Target, a bacterial co-chaperone DjlA N-terminal domain-containing protein: MTDIQFSTDDEIDNAIRAVLCAAFCAEDAEELRRVVRLRLPSAPTPVQIVDAVCAELRWRGRLEFEEQRRLQAAQVLAAFFDLPTSEREAISLMGAV

Starting design, a 92-residue minibinder: SREEREYRLALRNKRRMLGQGERFIEFVKNAGYSPEKQIKFLKAVGANQVNFFRNFGFLSEEEAEELLRELDRAESVDDLRKVYEKIKKLVQ

In silico complex, binder last:
């Protein structure tokens, strides 16, 4: 089991920001980042970060084009954190782990 | 109709995306990553925008293909800023 996990506060914060800002185009990304962080374990995987963003946006009634946005999030995180292909695919699956 | 509702949502998302280019650049500068990672990030974000706009008809297939080639060959943040401005002009 090779899992990529984000283990520093800076890595986690940047991953949440990247997903919110660049994939979901959230104008209030910093406010949302703090709340999304509460949905996450201490060393989240990329899939967990995307799931948490989606869960928060879904709660707020702001989750639109989820399949396309998950693909966008996968590409953004892969470019920023050099994720392997298997992780990119896992992020793209709706209702994934 | 459902298609009309989906298109209206796409228009709203277009407006949000068009204002974001300098925010992406500012984000990349503040993240503390190498210039190479900054460029990779901005290429990925740009391709996502182009594909979204192509999917909803805001860009033609030809415009999208040219923009994707311009993103691919970009070598600096300044190159990418220019591509983002071109996307904005073509989609507006």
């Amino acid at each position: 089991m090779t899992d990529i996990q984000f283990s520093t506060d800076d890595e986690i914060d940047n991953a949440i920001r990247a997903v919110l800002c660049a994939a979901f185009c959230a104008e209030d990304a910093e406010e949302l980042r703090r709340v999304v962080r509460l949905r996450l374990p201490s060393a989240p995987t990329p899939v967990q970060i995307v799931d948490a963003v989606c869960a928060e946006l879904r709660w707020r009634g702001r989750l639109e084009f989820e399949e396309q946005r998950r693909l966008q999030a996968a590409q953004v995180l892969a470019a920023f954190f050099d994720l392997p292909t298997s992780e990119r695919e896992a992020i793209s699956l709706m209702g994934a782990v | 109709s459902r298609e009309e509702r989906e298109y209206r949502l796409a228009l709203r998302n277009k407006r949000r995306m068009l204002g974001q280019g300098e925010r992406f650049i500012e984000f990349v500068k503040n993240a503390g990553y190498s210039p190479e990672k900054q460029i990779k990030f901005l290429k990925a974000v740009g391709a996502n925008q182009v594909n979204f706009f192509r999917n909803f008809g805001f860009l033609s297939e030809e415009e999208a293909e040219e923009l994707l080639r311009e993103l691919d060959r970009a070598e600096s943040v300044d190159d990418l800023r220019k591509v983002y401005e071109k996307i904005k002009k073509l989609v507006q």

The site on the target was largely helical. It offered nonpolar surface at A18, C21, A22, V76, A79 and F80, polar side chains at Q68, R69 and Q72, and loops carrying C25, E64, F65 and D82. The binder met it with its first three helices. Binder L9, F52 and F56 gathered around target F65, while binder F27, Y33 and F41 lay against target F80.

All structures and binding effects here were computed, not measured, and may be mistaken. Each trial was compared with the template, the best design up to that point, beginning with the starting design.

## Trial 1: N55G

N55G was predicted to weaken binding. In binder helix 3, N55 had only grazed target Q68. Glycine made no lasting contact, and nearby binder F52 lost its packing against target F65. Glycine favors helices poorly, so it may have loosened this segment.

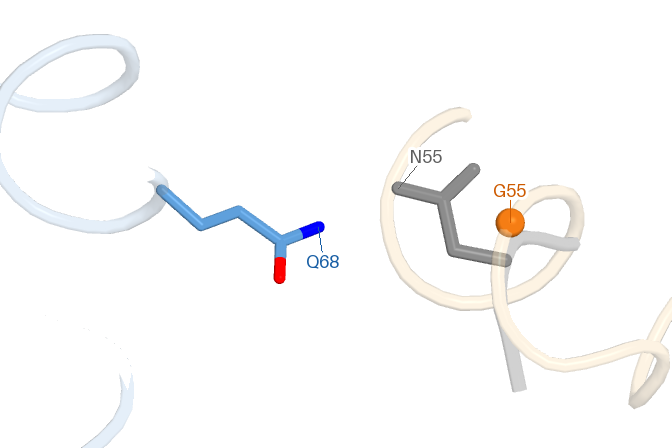
N55G beside target Q68, with the old side chain in gray, the new one in orange and target residues in blue. The close-ups each come from a single predicted structure, whose polar contacts are dashed; the text goes by what most predictions agree on, which may be fewer bonds.

## Trial 2: F24L/K40R

Together, F24L and K40R were predicted to weaken binding. In helix 2, leucine kept the phenylalanine's contacts with target C21 and A22. In helix 3, arginine kept the lysine's salt bridge to target D82 but not its packing on A79. Neither mutation could be singled out as the cause.

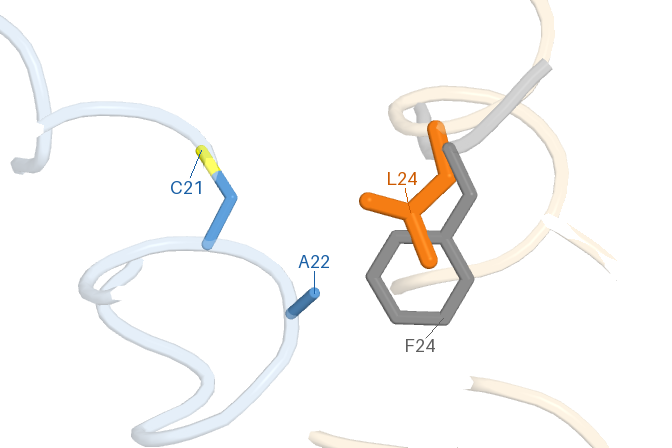
F24L with target C21 and A22.

## Trial 3: F27V

F27V was predicted to weaken binding greatly. The ring of F27, in helix 2, had rested on target R17, A18 and F80, and with valine no reliable binding pose emerged. A short, branched side chain probably could not span these residues, which lie on separate target helices.

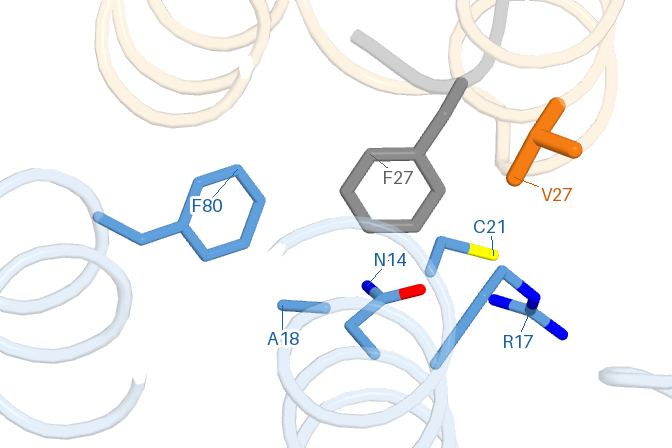
F27V amid target N14, R17, A18, C21 and F80.

## Trial 4: R23M

Weaker binding was predicted for R23M. The arginine in helix 2 had lightly touched target A26 and E27, whereas methionine just reached C21. Removing a positive charge near the acidic E27 may have mattered, though such faint contacts explained little.

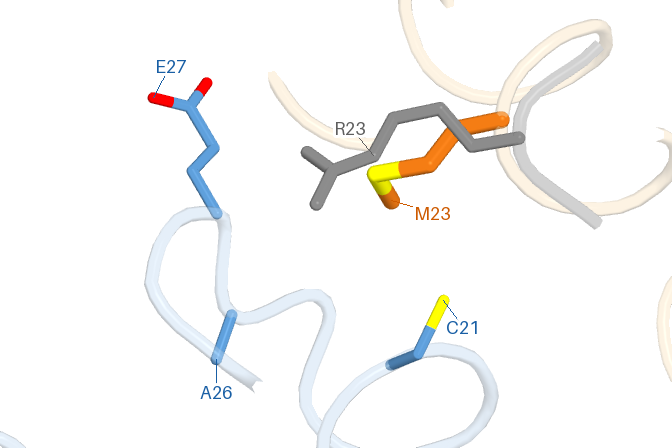
R23M near target C21, A26 and E27.

## Trial 5: E6M/L9Y

The pair E6M/L9Y was predicted to weaken binding sharply. Both positions lay in helix 1 by target F65, which E6 had brushed and L9 had packed against. The variant could not be placed on the target with confidence. Tyrosine may have crowded F65, but the methionine's share was unknown.

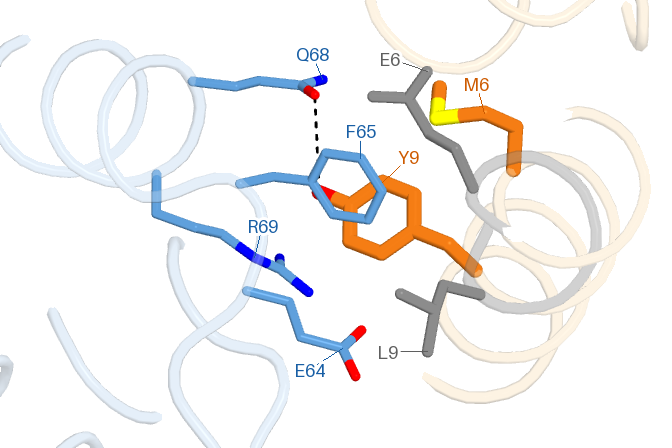
E6M/L9Y with target E64, F65, Q68 and R69.

## Trial 6: F52M

With F52M, the prediction was for much weaker binding. F52 in helix 3 had lain against target F65 and Q68, and the methionine variant had no dependable pose. Methionine is nonpolar but flexible, which suggested that this spot needed the broad, rigid face of a ring.

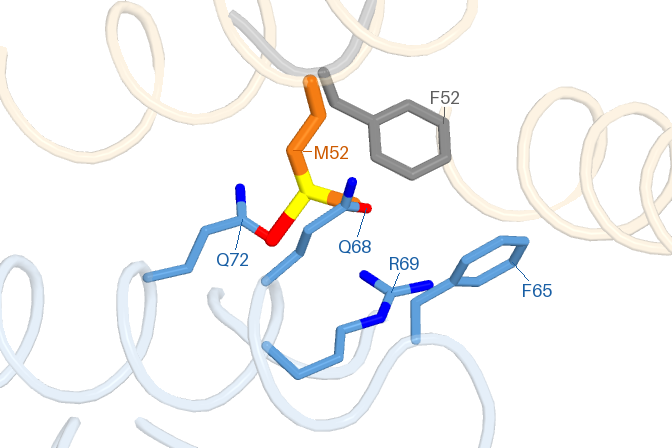
F52M among target F65, Q68, R69 and Q72.

## Trial 7: A31K

A31K was predicted to weaken binding severely. The alanine in helix 2 had made only glancing contact with target N14, yet lysine left the pose unresolved. A long, charged side chain may have lacked room there, or been repelled by target R17.

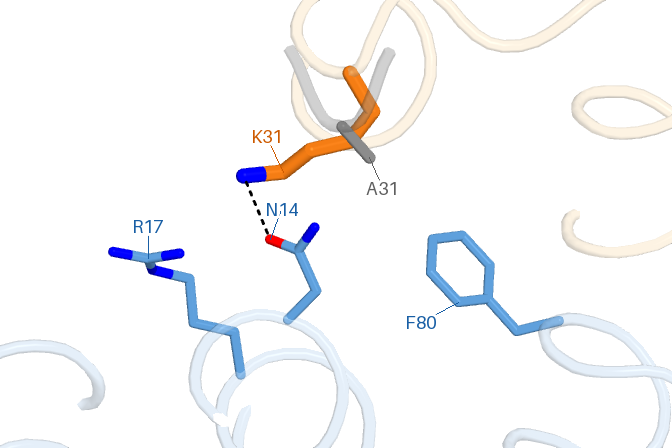
A31K near target N14, R17 and F80.

## Trial 8: Y33K/K40R

Y33K/K40R was predicted to strengthen binding greatly, and this variant became the template. In the loop after helix 2, Y33 had packed on target F80. Lysine packed on both F80 and F81 and hydrogen-bonded to the F80 backbone. R40 kept the salt bridge to target D82 and exchanged packing on A79 for a hydrogen bond to its backbone. Binder K37 also gained a salt bridge to D82.

These target residues lie at the end of a helix, where exposed backbone carbonyls and an aspartate would suit positive side chains. The credit could not be divided, since neither mutation was tried alone.

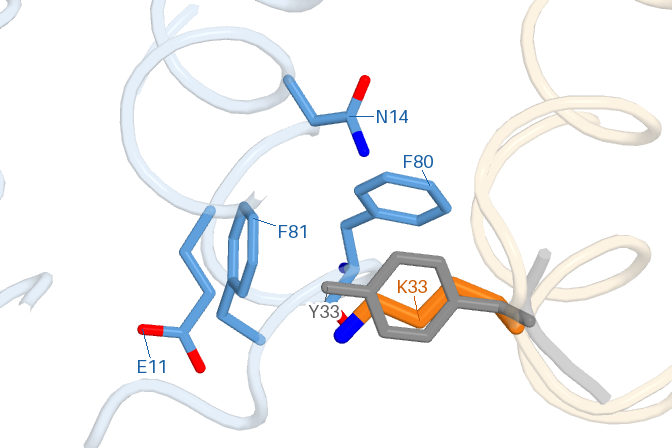
Y33K with target E11, N14, F80 and F81.

## Trial 9: R23Q

R23Q was predicted to weaken binding. Arginine's light contact with target A26 and E27 gave way to no persistent contact at all. Like methionine earlier, glutamine is uncharged and shorter, so charge or reach may have counted at this position.

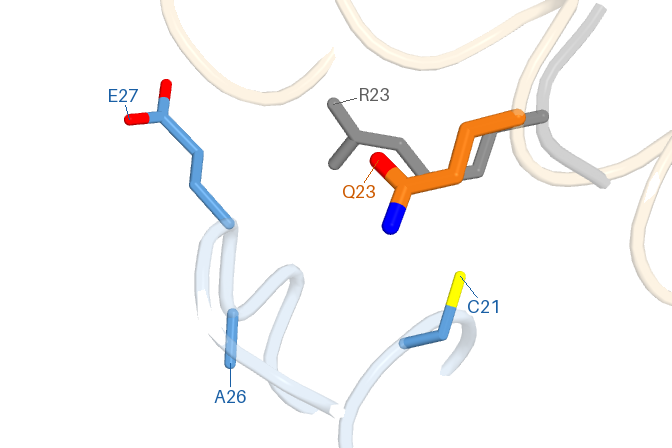
R23Q near target C21, A26 and E27.

## Trial 10: F27Q

A large loss of binding strength was predicted for F27Q. In this template, F27 had covered target N14, R17, A18 and F80, and glutamine yielded no trustworthy pose. With a polar replacement faring as poorly as a small nonpolar one, the patch appeared to need a large hydrophobic group.

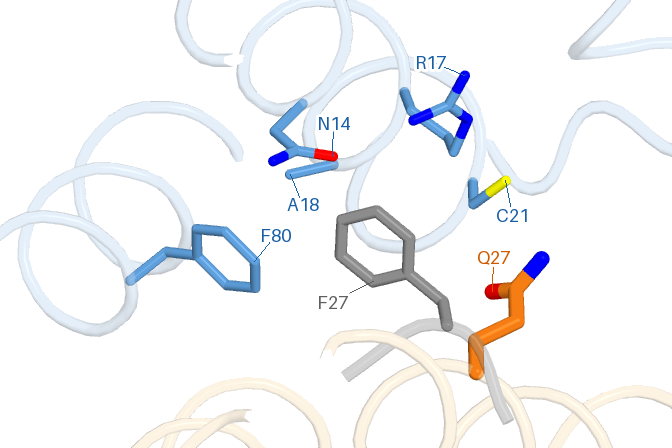
F27Q amid target N14, R17, A18, C21 and F80.

## Trial 11: F56H

F56H was predicted to strengthen binding and was carried forward in the new template. Like the phenylalanine, histidine in helix 3 packed against target F65, but it added a hydrogen bond to Q68. Binder R23 also came to rest on target C21. A ring bearing nitrogen atoms probably suited this border between aromatic and polar surface.

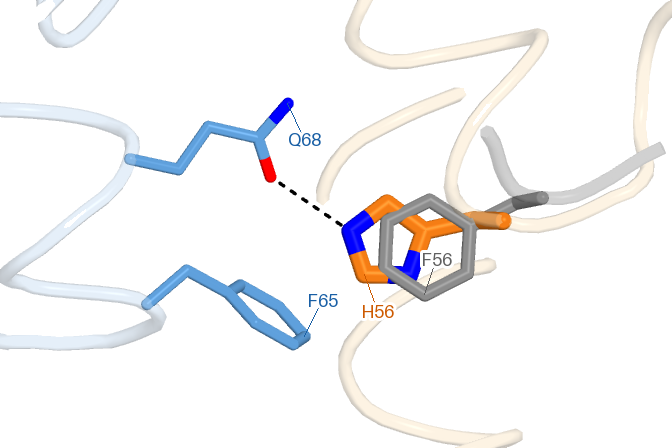
F56H with target F65 and Q68.

## Trial 12: L80M/Y84Q

The combination L80M/Y84Q was predicted to weaken binding. Neither position, both in binder helix 5, held a contact with the target before or after. Elsewhere, binder R16 lost its packing on target E27 and moved away from the like-charged R69, binder R23 left C21, and binder F27 picked up N14. The effect was presumably indirect, perhaps through the binder's own fold.

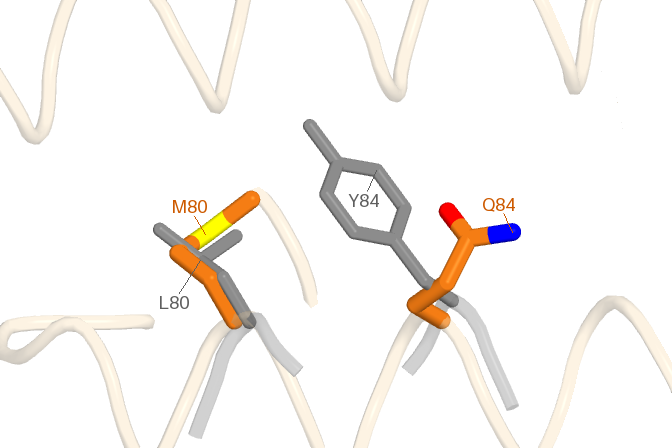
L80M/Y84Q, with no target residue close enough to be drawn.

## Trial 13: R23K/A47K

R23K/A47K left predicted binding essentially unchanged and was not adopted. R23 had packed on target C21 and hydrogen-bonded to the backbone of A26, and lysine kept neither interaction. Position 47 in helix 3 stayed clear of the target. The retained positive charge, or new packing of binder F27 on target N14 and binder R40 on target A79, may have made up the difference.

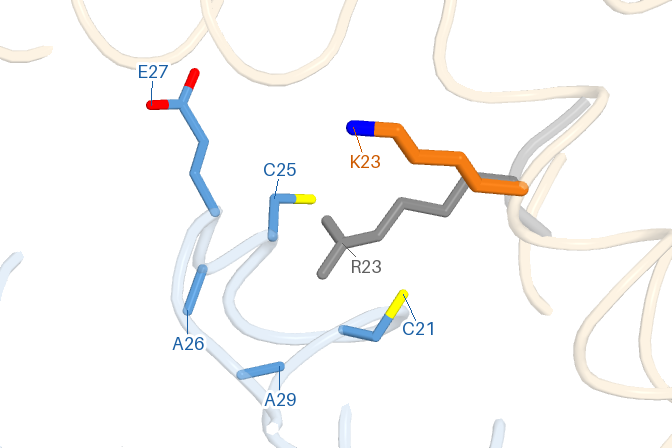
R23K near target C21, C25, A26, E27 and A29.

## Trial 14: R23K/V28I

Binding was predicted to weaken with R23K/V28I. Lysine again lacked the arginine's contacts with target C21 and A26, while isoleucine in helix 2 lay against target F80 as valine had. Comparison with trial 13 hinted that the extra bulk at position 28 was unwelcome, although A47K might instead have masked a cost of R23K there.

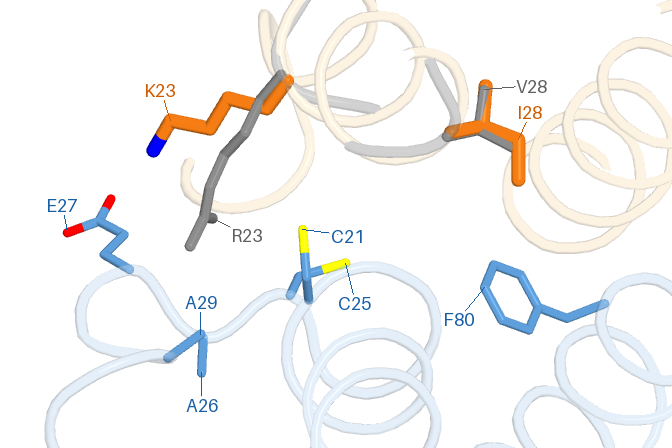
R23K/V28I with target C21, C25, A26, E27, A29 and F80.

## Trial 15: F24A

F24A was predicted to make little difference to binding, and the template was kept. Binder F24 had packed on target C21 and A22, whereas alanine only skimmed C21. Binder R16 and R23 lost packing too, but binder Q20 gained a hydrogen bond to the target A22 backbone, R23 formed a salt bridge with target E27, and F27 reached target N14. This rearrangement may have compensated for the missing ring.

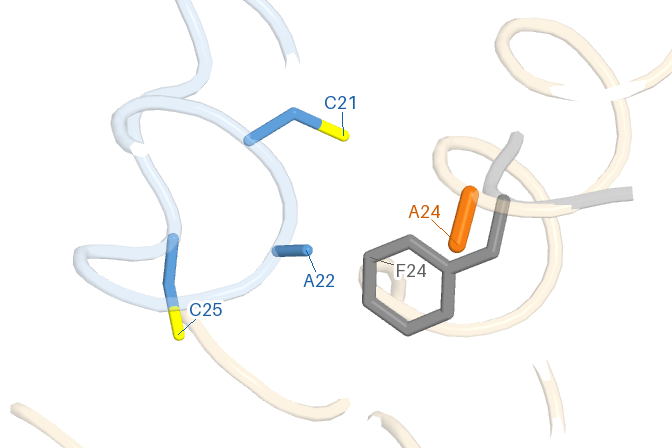
F24A beside target C21, A22 and C25.

## Trial 16: F27K/K33E

F27K/K33E was predicted to weaken binding markedly. Lysine at position 27 gave up the ring's packing on target R17, A18 and F80 and merely grazed C21. Glutamate at position 33 still touched F80 but lost the backbone hydrogen bond, as expected of a carboxylate facing a carbonyl. Binder R16 and R23 also lost packing. Either mutation could have been costly, and the result agreed with the earlier replacements of F27.

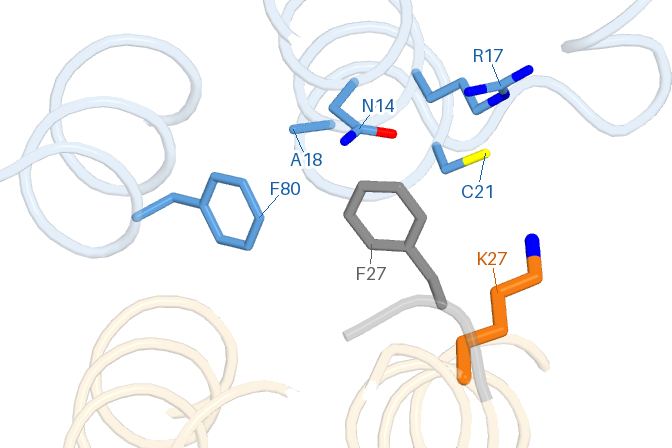
F27K amid target N14, R17, A18, C21 and F80.

## Trial 17: H56F/D78S

For H56F/D78S, binding was predicted to weaken. The restored phenylalanine packed on target E64 and F65 but could not hydrogen-bond to Q68, and position 78 in helix 5 made no stable contact either way. The pose shifted. Binder L9 and N13 lost their hold on target F65, and N13 its hydrogen bond to E64, while binder R12, R16 and Q20 found polar partners in target E27, A26 and C21. The loss fitted the advantage of histidine in trial 11, though D78S may have contributed.

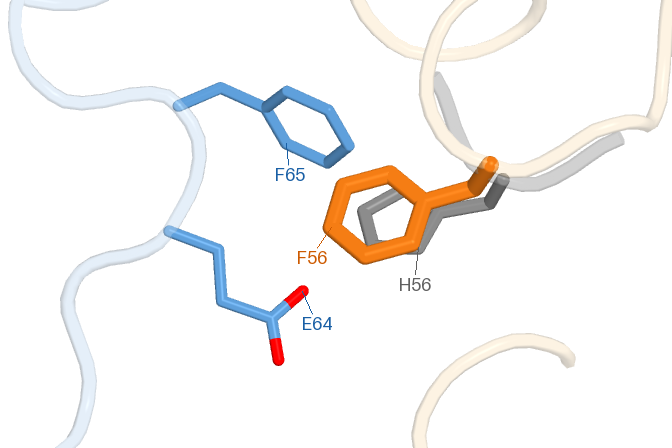
H56F with target E64 and F65, the old binder laid onto the new pose.

## The resulting design

The best design was the template from trial 11, carrying Y33K/K40R/F56H. It was predicted to bind far more strongly than the starting design, with a confidently modelled interface.

Final sequence: SREEREYRLALRNKRRMLGQGERFIEFVKNAGKSPEKQIRFLKAVGANQVNFFRNHGFLSEEEAEELLRELDRAESVDDLRKVYEKIKKLVQ

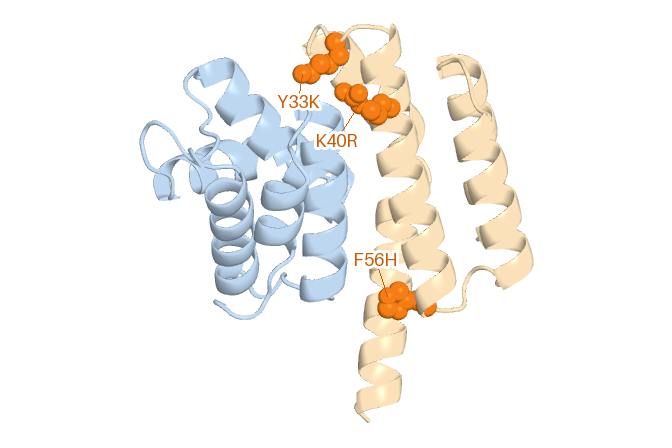
The whole final complex, with the target in pale blue, the binder in pale orange and side chains that differ from the start as orange spheres.

## What the target favored

The predictions favored two aromatic anchors on the binder: F27 against target R17, A18 and F80, and F52 against target F65, Q68 and R69. Every variant that replaced either ring fared much worse. Beside F52, histidine was preferred to phenylalanine at binder position 56, probably because it combined packing on target F65 with a hydrogen bond to Q68. Binder L9, N13, F41 and N48 also contributed to the modelled interface, though only L9 was varied, and never alone.

Around target A79 to D82, the predictions favored long, positive side chains, with binder K33 and R40 together reaching the backbone and K37 joining R40 at D82. Binder position 23 did better with arginine than with the uncharged residues tried, while the ring at binder position 24 appeared dispensable.

The changes to avoid, by these predictions, were loss of either anchor, lysine in place of the small A31, and glycine at position 55. Paired mutations gave less certain warnings against more bulk at binder positions 9 and 28, a negative charge at position 33, and changes to helix 5, even though the positions altered there lay away from the target.